# Antibody Fv designs against an Lrp/AsnC family regulator

The target is an Lrp/AsnC family transcriptional regulator from a Desulfobacteraceae bacterium, and the sequence used may be just one domain of it.

Target sequence: MKEPQNLEEIDRKILDIISHYGNLEFMELWDEIGEDDTLKEHIMTKEEALRRFEFLEAQGFVKSVTDDEGITLWALKK

Starting Fv, heavy and light chains: VH: QVQLQQSGAELVRPGTSVKVSCKASGYTLAYSENEWIKQRPGQGLEWIGVIITKTDIINYNEKFRVKATLTADKSSSTAYMQLSSLTSDDSAVYFCARLFFFYWGQGTLVTVSA VL: DIVMTQAAPSVPVTPGESVSISCRSSKSVENSNGRDDLFWFLQRPGQSPQVLIYRASRLDSGVPDRFSGSGSGTAFTLRISRVEAEDVGVYYCMQTLQKPYTFGSGTRLEIK

Predicted structure:
């Protein structure tokens, strides 16, 4: 995994969640955000969570993939 | 706040086609699963299909594969569904939904009448 | 296709009382992570469906906690405590384990 530079603590926590799952649906990420005391105070809407994921993808840390059933999953980029 | 605005009601004749639009605001289209759902008057809900605009993957409920064509325009954050060869069985309210069914458009009534 | 069955087409209720709405699936809707891919929606008269519950038991943000979901595998229940007039509408379950996604036939909540 790339070591993040200039990432906020919340972005590192998001990457840790994705790493734990390997692959996850957006709503699995949203559930984990709501259960984390730090993340839930900084990411209060689903739209903000999606923007954070888009930022991490643009920086090369994550990607979207489609599973065998056609479901879009988010995963770490190697 | 995310809002999905659908195009207005359509009154059309059998054998023609109609195209329904669904425009998102307050949300980027890049990660949008653009779902389409049919509801016949006084009846339940049927999933038509999904277009995933980032990857251009389209999955249809086989029941609708010939009837419906899903497209999207990333530059306008708008998804489209075209219904072809219309019959009275196609008369329904059609909904779009995004972010995995958490946001719904207001519905578009399509009435097919001779 | 996974068939979703809501056996009751309508349920009458007196305001202030509790009610349960049942949904069964023709096969398990548990995903590979051990979570049930099941939604509950409310469609109020003249409105679009809205999410109440996702993953069988998780309340969507802004939904009152008098709504709760339970069950697993093939049998699911939506419970509404202290029913209010604004709860009138049709309740649908939906599975999203596999495409095509399928809805139950709906259960109408009616005030006695």

The site spans an acid-rich helical stretch from target Y21 to E35, a second helix bearing K46, E47 and E54, and a pair of strands with their connecting loop from S64 to W74. Numbering is sequential along each chain and follows no antibody scheme.

All structures here are computed, and every effect comes from comparing predicted interfaces, with nothing measured. Each design is built on the working design, meaning the best so far, and judged against it.

## 1. Heavy K54H

Heavy K54, in CDR-H2, forms a salt bridge with target E57. For this binder, K54H is predicted to be binding-neutral. The histidine only grazes target S64, while heavy E33 gains a hydrogen bond to target T72. The bridge seems dispensable, and the starting Fv remains the working design.

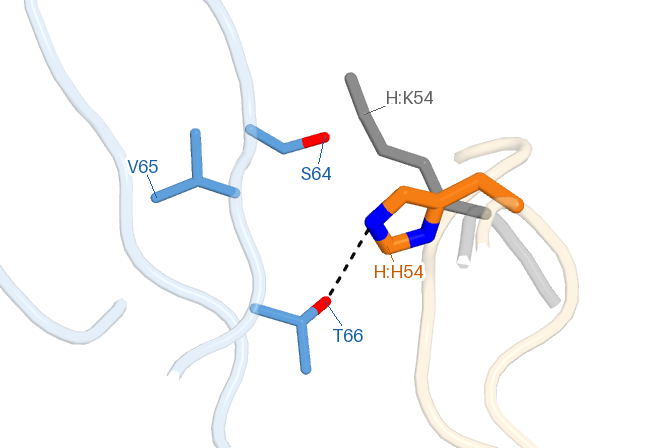
Heavy K54H near target S64, V65 and T66, with the old binder laid onto the new pose, the old side chain gray, the new one orange and target residues blue. Here and below, any dashes link polar atoms that lie close in one sampled model; the discussion ignores those that don't recur across predictions.

## 2. Heavy F102K

Heavy F102, in CDR-H3, rests against target M27 and K46. Given F102K, the binder is expected to bind the target far worse. No reliable pose emerges, and the replacement is dropped. Lysine probably fails because it removes a broad nonpolar surface and brings a positive charge close to target K46.

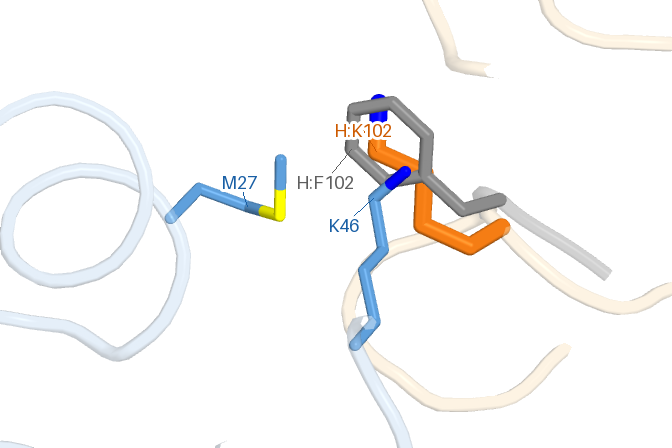
Heavy F102K with target M27 and K46.

## 3. Light Y54N + T96F

Light Y54, a framework residue, lies against target D31, and light T96 in CDR-L3 just reaches target I71. The computed call on Y54N + T96F is no difference. The asparagine hydrogen-bonds to target D31 and the phenylalanine meets target M27, but light N33 and R35 lose their hydrogen bonds to the target. Gains and losses may cancel, and neither replacement is kept.

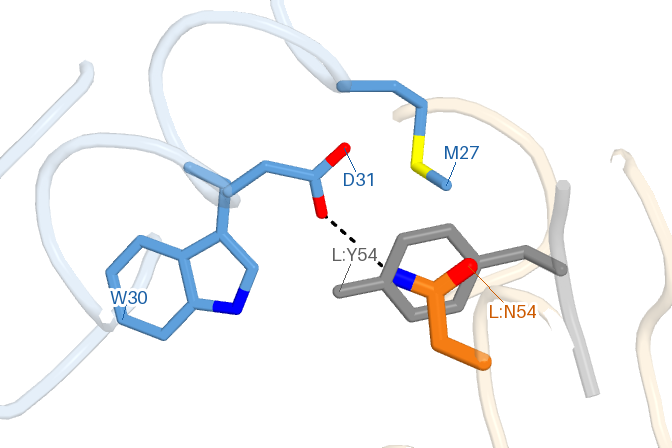
Light Y54N with target M27, W30 and D31.

## 4. Heavy G26K + Y31N

In CDR-H1, heavy G26 has no consistent contact. Heavy Y31 lies against target F53, E54, E57 and W74 and hydrogen-bonds to E57. In the G26K + Y31N mutant, predicted binding is preserved. The lysine pairs with target E47 and heavy T28 settles against target E47 and R51, while the asparagine only brushes target E54. The new contacts may offset the missing ring, or the tyrosine may matter less than it appears to. The working design stands.

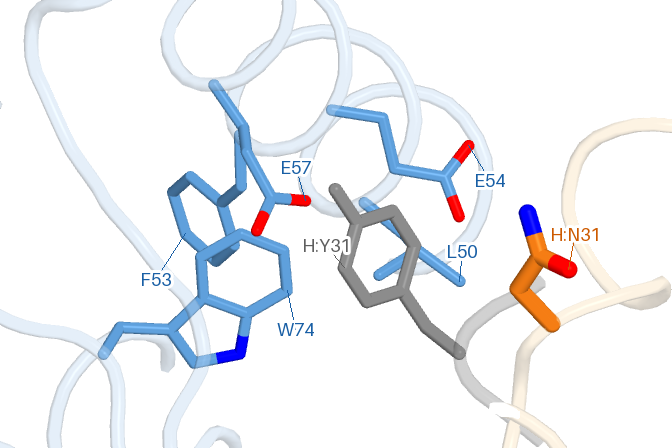
Heavy Y31N with target L50, F53, E54, E57 and W74.

## 5. Light R58H + D60Q

In CDR-L2, light R58 lies on target D31 and forms salt bridges with D31 and E35, while light D60 pairs with target K46. In silico, R58H + D60Q should lower affinity for the target. The complex cannot be placed with confidence, and the pair is set aside. Lost charge pairing is a plausible cause, though this design cannot show which position matters.

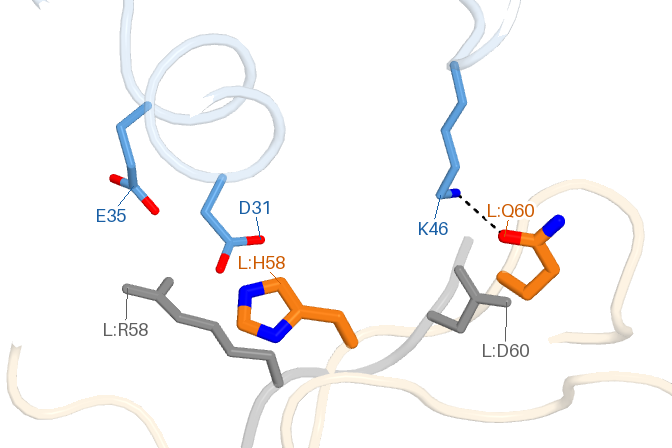
Light R58H + D60Q with target D31, E35 and K46.

## 6. Heavy L99Y + light R35I

Heavy L99, in CDR-H3, sits against target F26 and K46, and light R35 in CDR-L1 hydrogen-bonds to target Y21. Relative to the working design, L99Y + R35I is predicted to be a poorer binder. Its pose is uncertain, and it is not kept. Tyrosine may crowd the leucine's space, or isoleucine may suit the acidic surface badly. The hydrogen bond alone is an unlikely explanation, since designs 3 and 4 lose it without apparent cost.

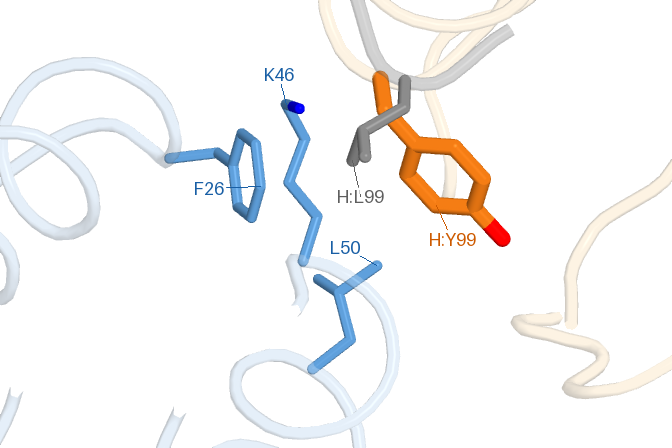
Heavy L99Y with target F26, K46 and L50.

## 7. Heavy K54R + light D60L

Heavy K54 pairs with target E57, and light D60 with target K46. For this binder, K54R + D60L is predicted to hinder binding severely. No dependable pose results, and both replacements are dropped. Arginine preserves the charge at its position, whereas leucine leaves target K46 without its acidic partner. That makes D60L the likelier cause, although the pair alone cannot establish it.

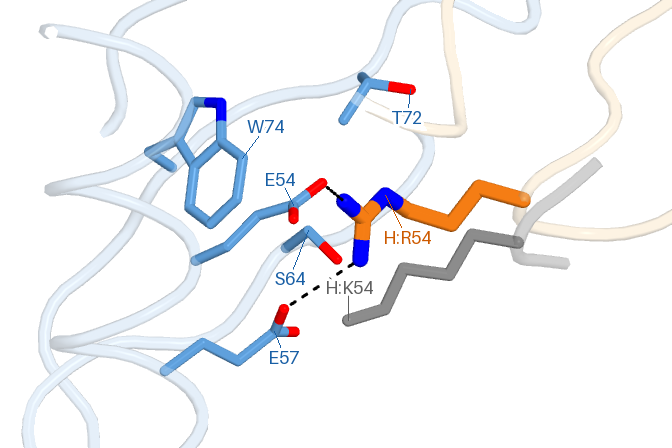
Heavy K54R with target E54, E57, S64, T72 and W74.

## 8. Light S61D

Light S61, next to D60, makes only glancing contact with target K46. With S61D, the binder is expected to bind no differently. The aspartate forms a salt bridge with target K46, while heavy Y31 loses contact with target E57. Another acid may add little where light D60 already meets the charge, and serine stays.

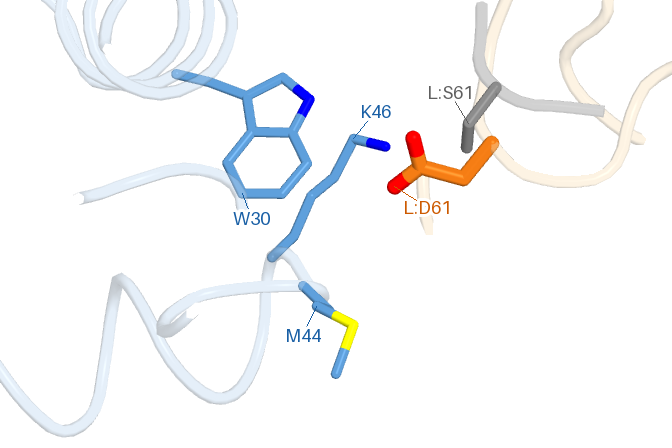
Light S61D with target W30, M44 and K46.

## 9. Light L97M

Light L97, in CDR-L3, skims target I71. The predicted verdict on L97M is no difference. Methionine finds no lasting contact, which suggests that this position is peripheral. The working design keeps leucine.

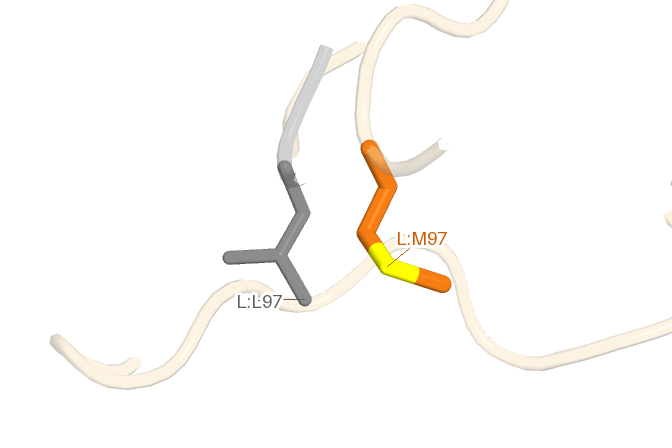
Light L97M, with no target residue close enough to be drawn.

## 10. Light R58Y

Light R58 lies on target D31 and pairs with the charges of D31 and E35. In the R58Y mutant, modelled binding is preserved. Tyrosine still lies on target D31, joined there by light R35, but the salt bridges from position 58 are gone. They appear to be optional, and with no gain the replacement is not adopted.

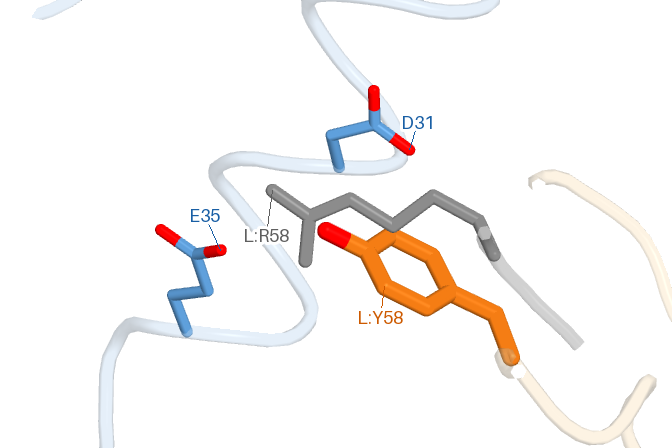
Light R58Y with target D31 and E35.

## 11. Heavy Y103D

Heavy Y103, in CDR-H3, rests on target E47 and hydrogen-bonds to it. In silico, Y103D should leave affinity about the same. The aspartate sits near the like charge of target E47, and the pose shifts. Heavy F101 now meets target F26 as heavy L99 leaves it, and light R35 pairs with target E28. This rearrangement may absorb the repulsion. Tyrosine is retained.

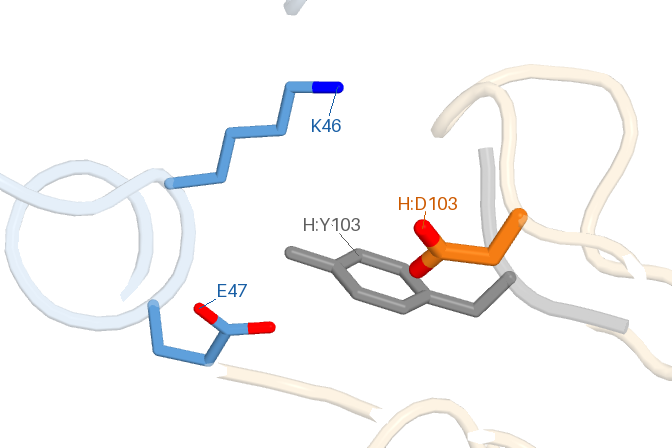
Heavy Y103D with target K46 and E47.

## 12. Heavy K54R

The salt bridge from heavy K54 to target E57 is the contact in question, this time with light D60 intact. Relative to the working design, K54R gives a predicted equivalent binder. Arginine keeps the bridge and adds a hydrogen bond to target S64, but is not carried forward. Its neutrality points to light D60L, alone or in combination, as the source of the loss in design 7.

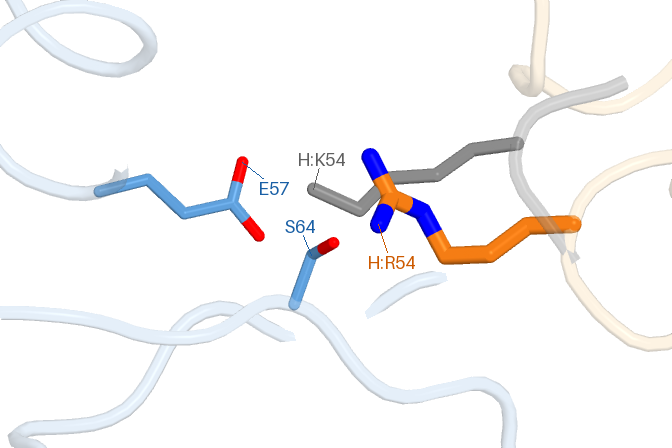
Heavy K54R with target E57 and S64.

## 13. Light R58M

Light R58 again starts with its contacts to target D31 and E35. For this binder, R58M is computed to be binding-neutral. Methionine holds no regular contact with the target and is not adopted. Since both tyrosine and methionine are tolerated, light D60Q becomes the likelier cause of the loss in design 5, though R58H is untested alone.

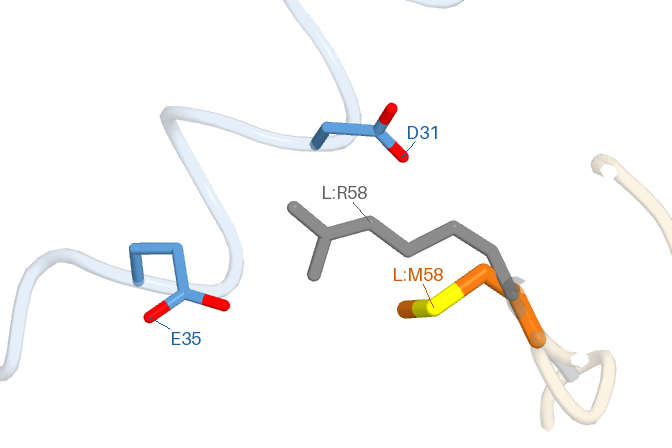
Light R58M with target D31 and E35.

## 14. Light N33R

Light N33, in CDR-L1, hydrogen-bonds to target E28. Given N33R, the binder is expected to bind the target better. Arginine forms a salt bridge with target E28, lies along Y21 and E28, and hydrogen-bonds to the backbone of target N23. Its length and positive charge probably suit this patch, where an aromatic ring neighbors an acid. Elsewhere, heavy I52 comes to rest on target G70. This becomes the working design.

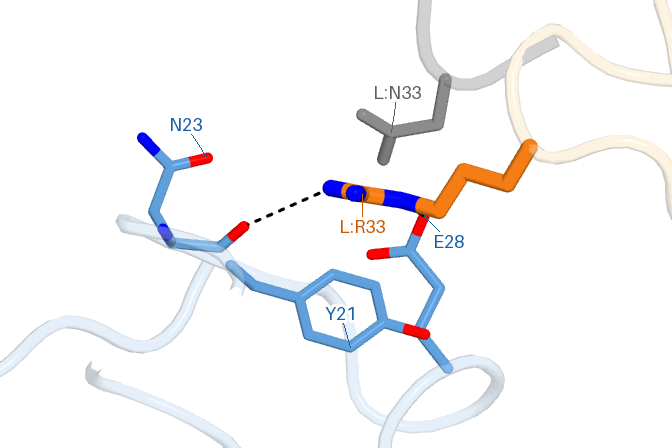
Light N33R with target Y21, N23 and E28.

## 15. Light R35K

In the new working design, light R35 lies on target D31 and forms salt bridges with D31 and E32. The computed call on R35K is no difference. Lysine keeps the charge but makes no persistent contact. Those particular bridges seem unnecessary, perhaps because a nearby positive charge is enough on so acidic a surface. Arginine stays.

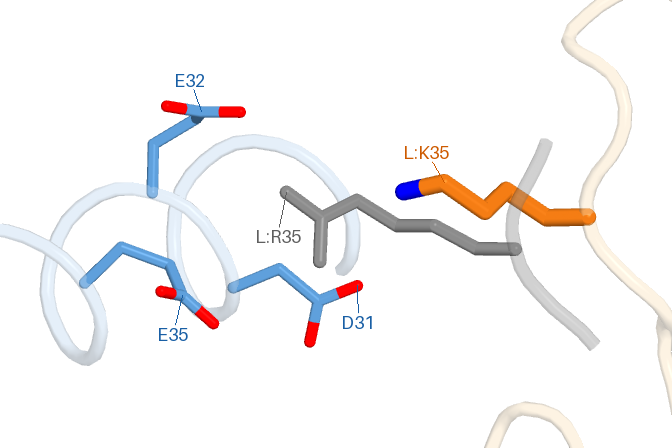
Light R35K with target D31, E32 and E35.

## 16. Heavy S32P + I52N

Heavy S32, in CDR-H1, has no stable contact, and heavy I52 in CDR-H2 rests on target G70. In the S32P + I52N mutant, predicted binding is greatly enhanced. The asparagine stays against target G70 and hydrogen-bonds to its backbone, while the proline only grazes target T72. Heavy E33 gains a hydrogen bond to the backbone of target T72, heavy T55 meets target T66, and heavy Y31 meets target F26. Light R33 loses its bond to target N23.

Asparagine likely suits the exposed backbone beside the glycine, and proline may stiffen CDR-H1 in a useful shape. Neither is tested alone, so the gain belongs to the pair, and both are carried forward.

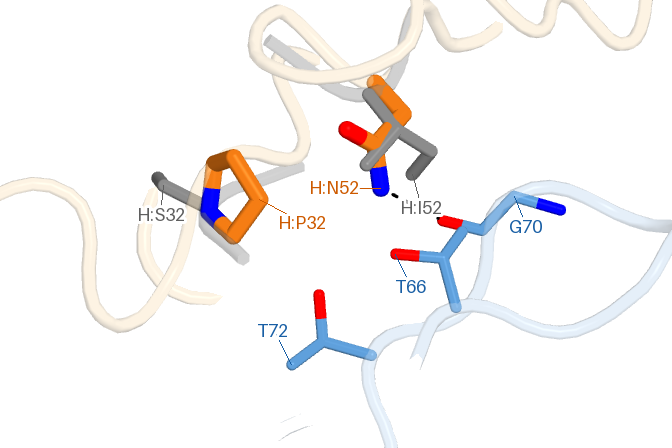
Heavy S32P + I52N with target T66, G70 and T72.

## The resulting Fv

Design 16 is the best overall, carrying heavy S32P + I52N and light N33R. It is predicted to bind far better than the start, with moderate confidence in the modelled interface.

Final sequences: VH: QVQLQQSGAELVRPGTSVKVSCKASGYTLAYPENEWIKQRPGQGLEWIGVINTKTDIINYNEKFRVKATLTADKSSSTAYMQLSSLTSDDSAVYFCARLFFFYWGQGTLVTVSA VL: DIVMTQAAPSVPVTPGESVSISCRSSKSVENSRGRDDLFWFLQRPGQSPQVLIYRASRLDSGVPDRFSGSGSGTAFTLRISRVEAEDVGVYYCMQTLQKPYTFGSGTRLEIK

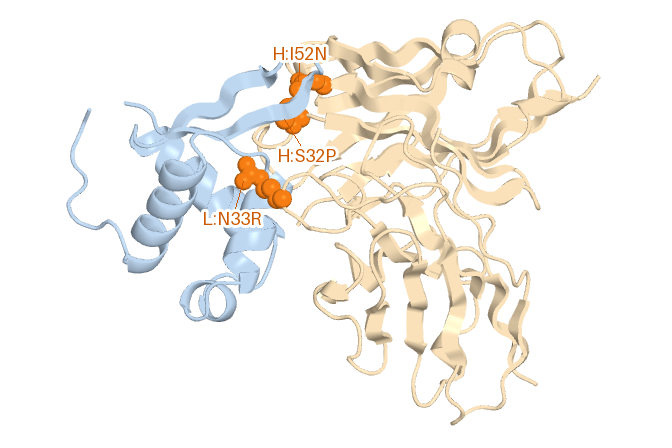
The whole final complex, with the target pale blue, the binder pale orange and side chains that differ from the start as orange spheres.

## What the target wants

The predictions favor a nonpolar center in CDR-H3, with heavy F102 against target M27 and K46, and heavy L99 against target F26 and L50. They also favor an acid at light 60 facing target K46. Lysine at heavy 102 is the clearest thing to avoid. Removing the charge of light D60 and combining heavy L99Y with light R35I also look risky, though that evidence comes from paired replacements.

The predicted gains lie on either side of this center. One is a long, positive arginine at light 33, reaching target Y21 and E28. The other is proline at heavy 32 together with asparagine at heavy 52, in a pose where heavy N52 and E33 hydrogen-bond to the backbone of target G70 and T72.

Heavy 54 and light 58 tolerate varied side chains despite their salt bridges, and an extra acid at light 61 brings no predicted benefit. The predictions therefore favor protecting the center and fitting the patches beside it over simply adding charge pairs.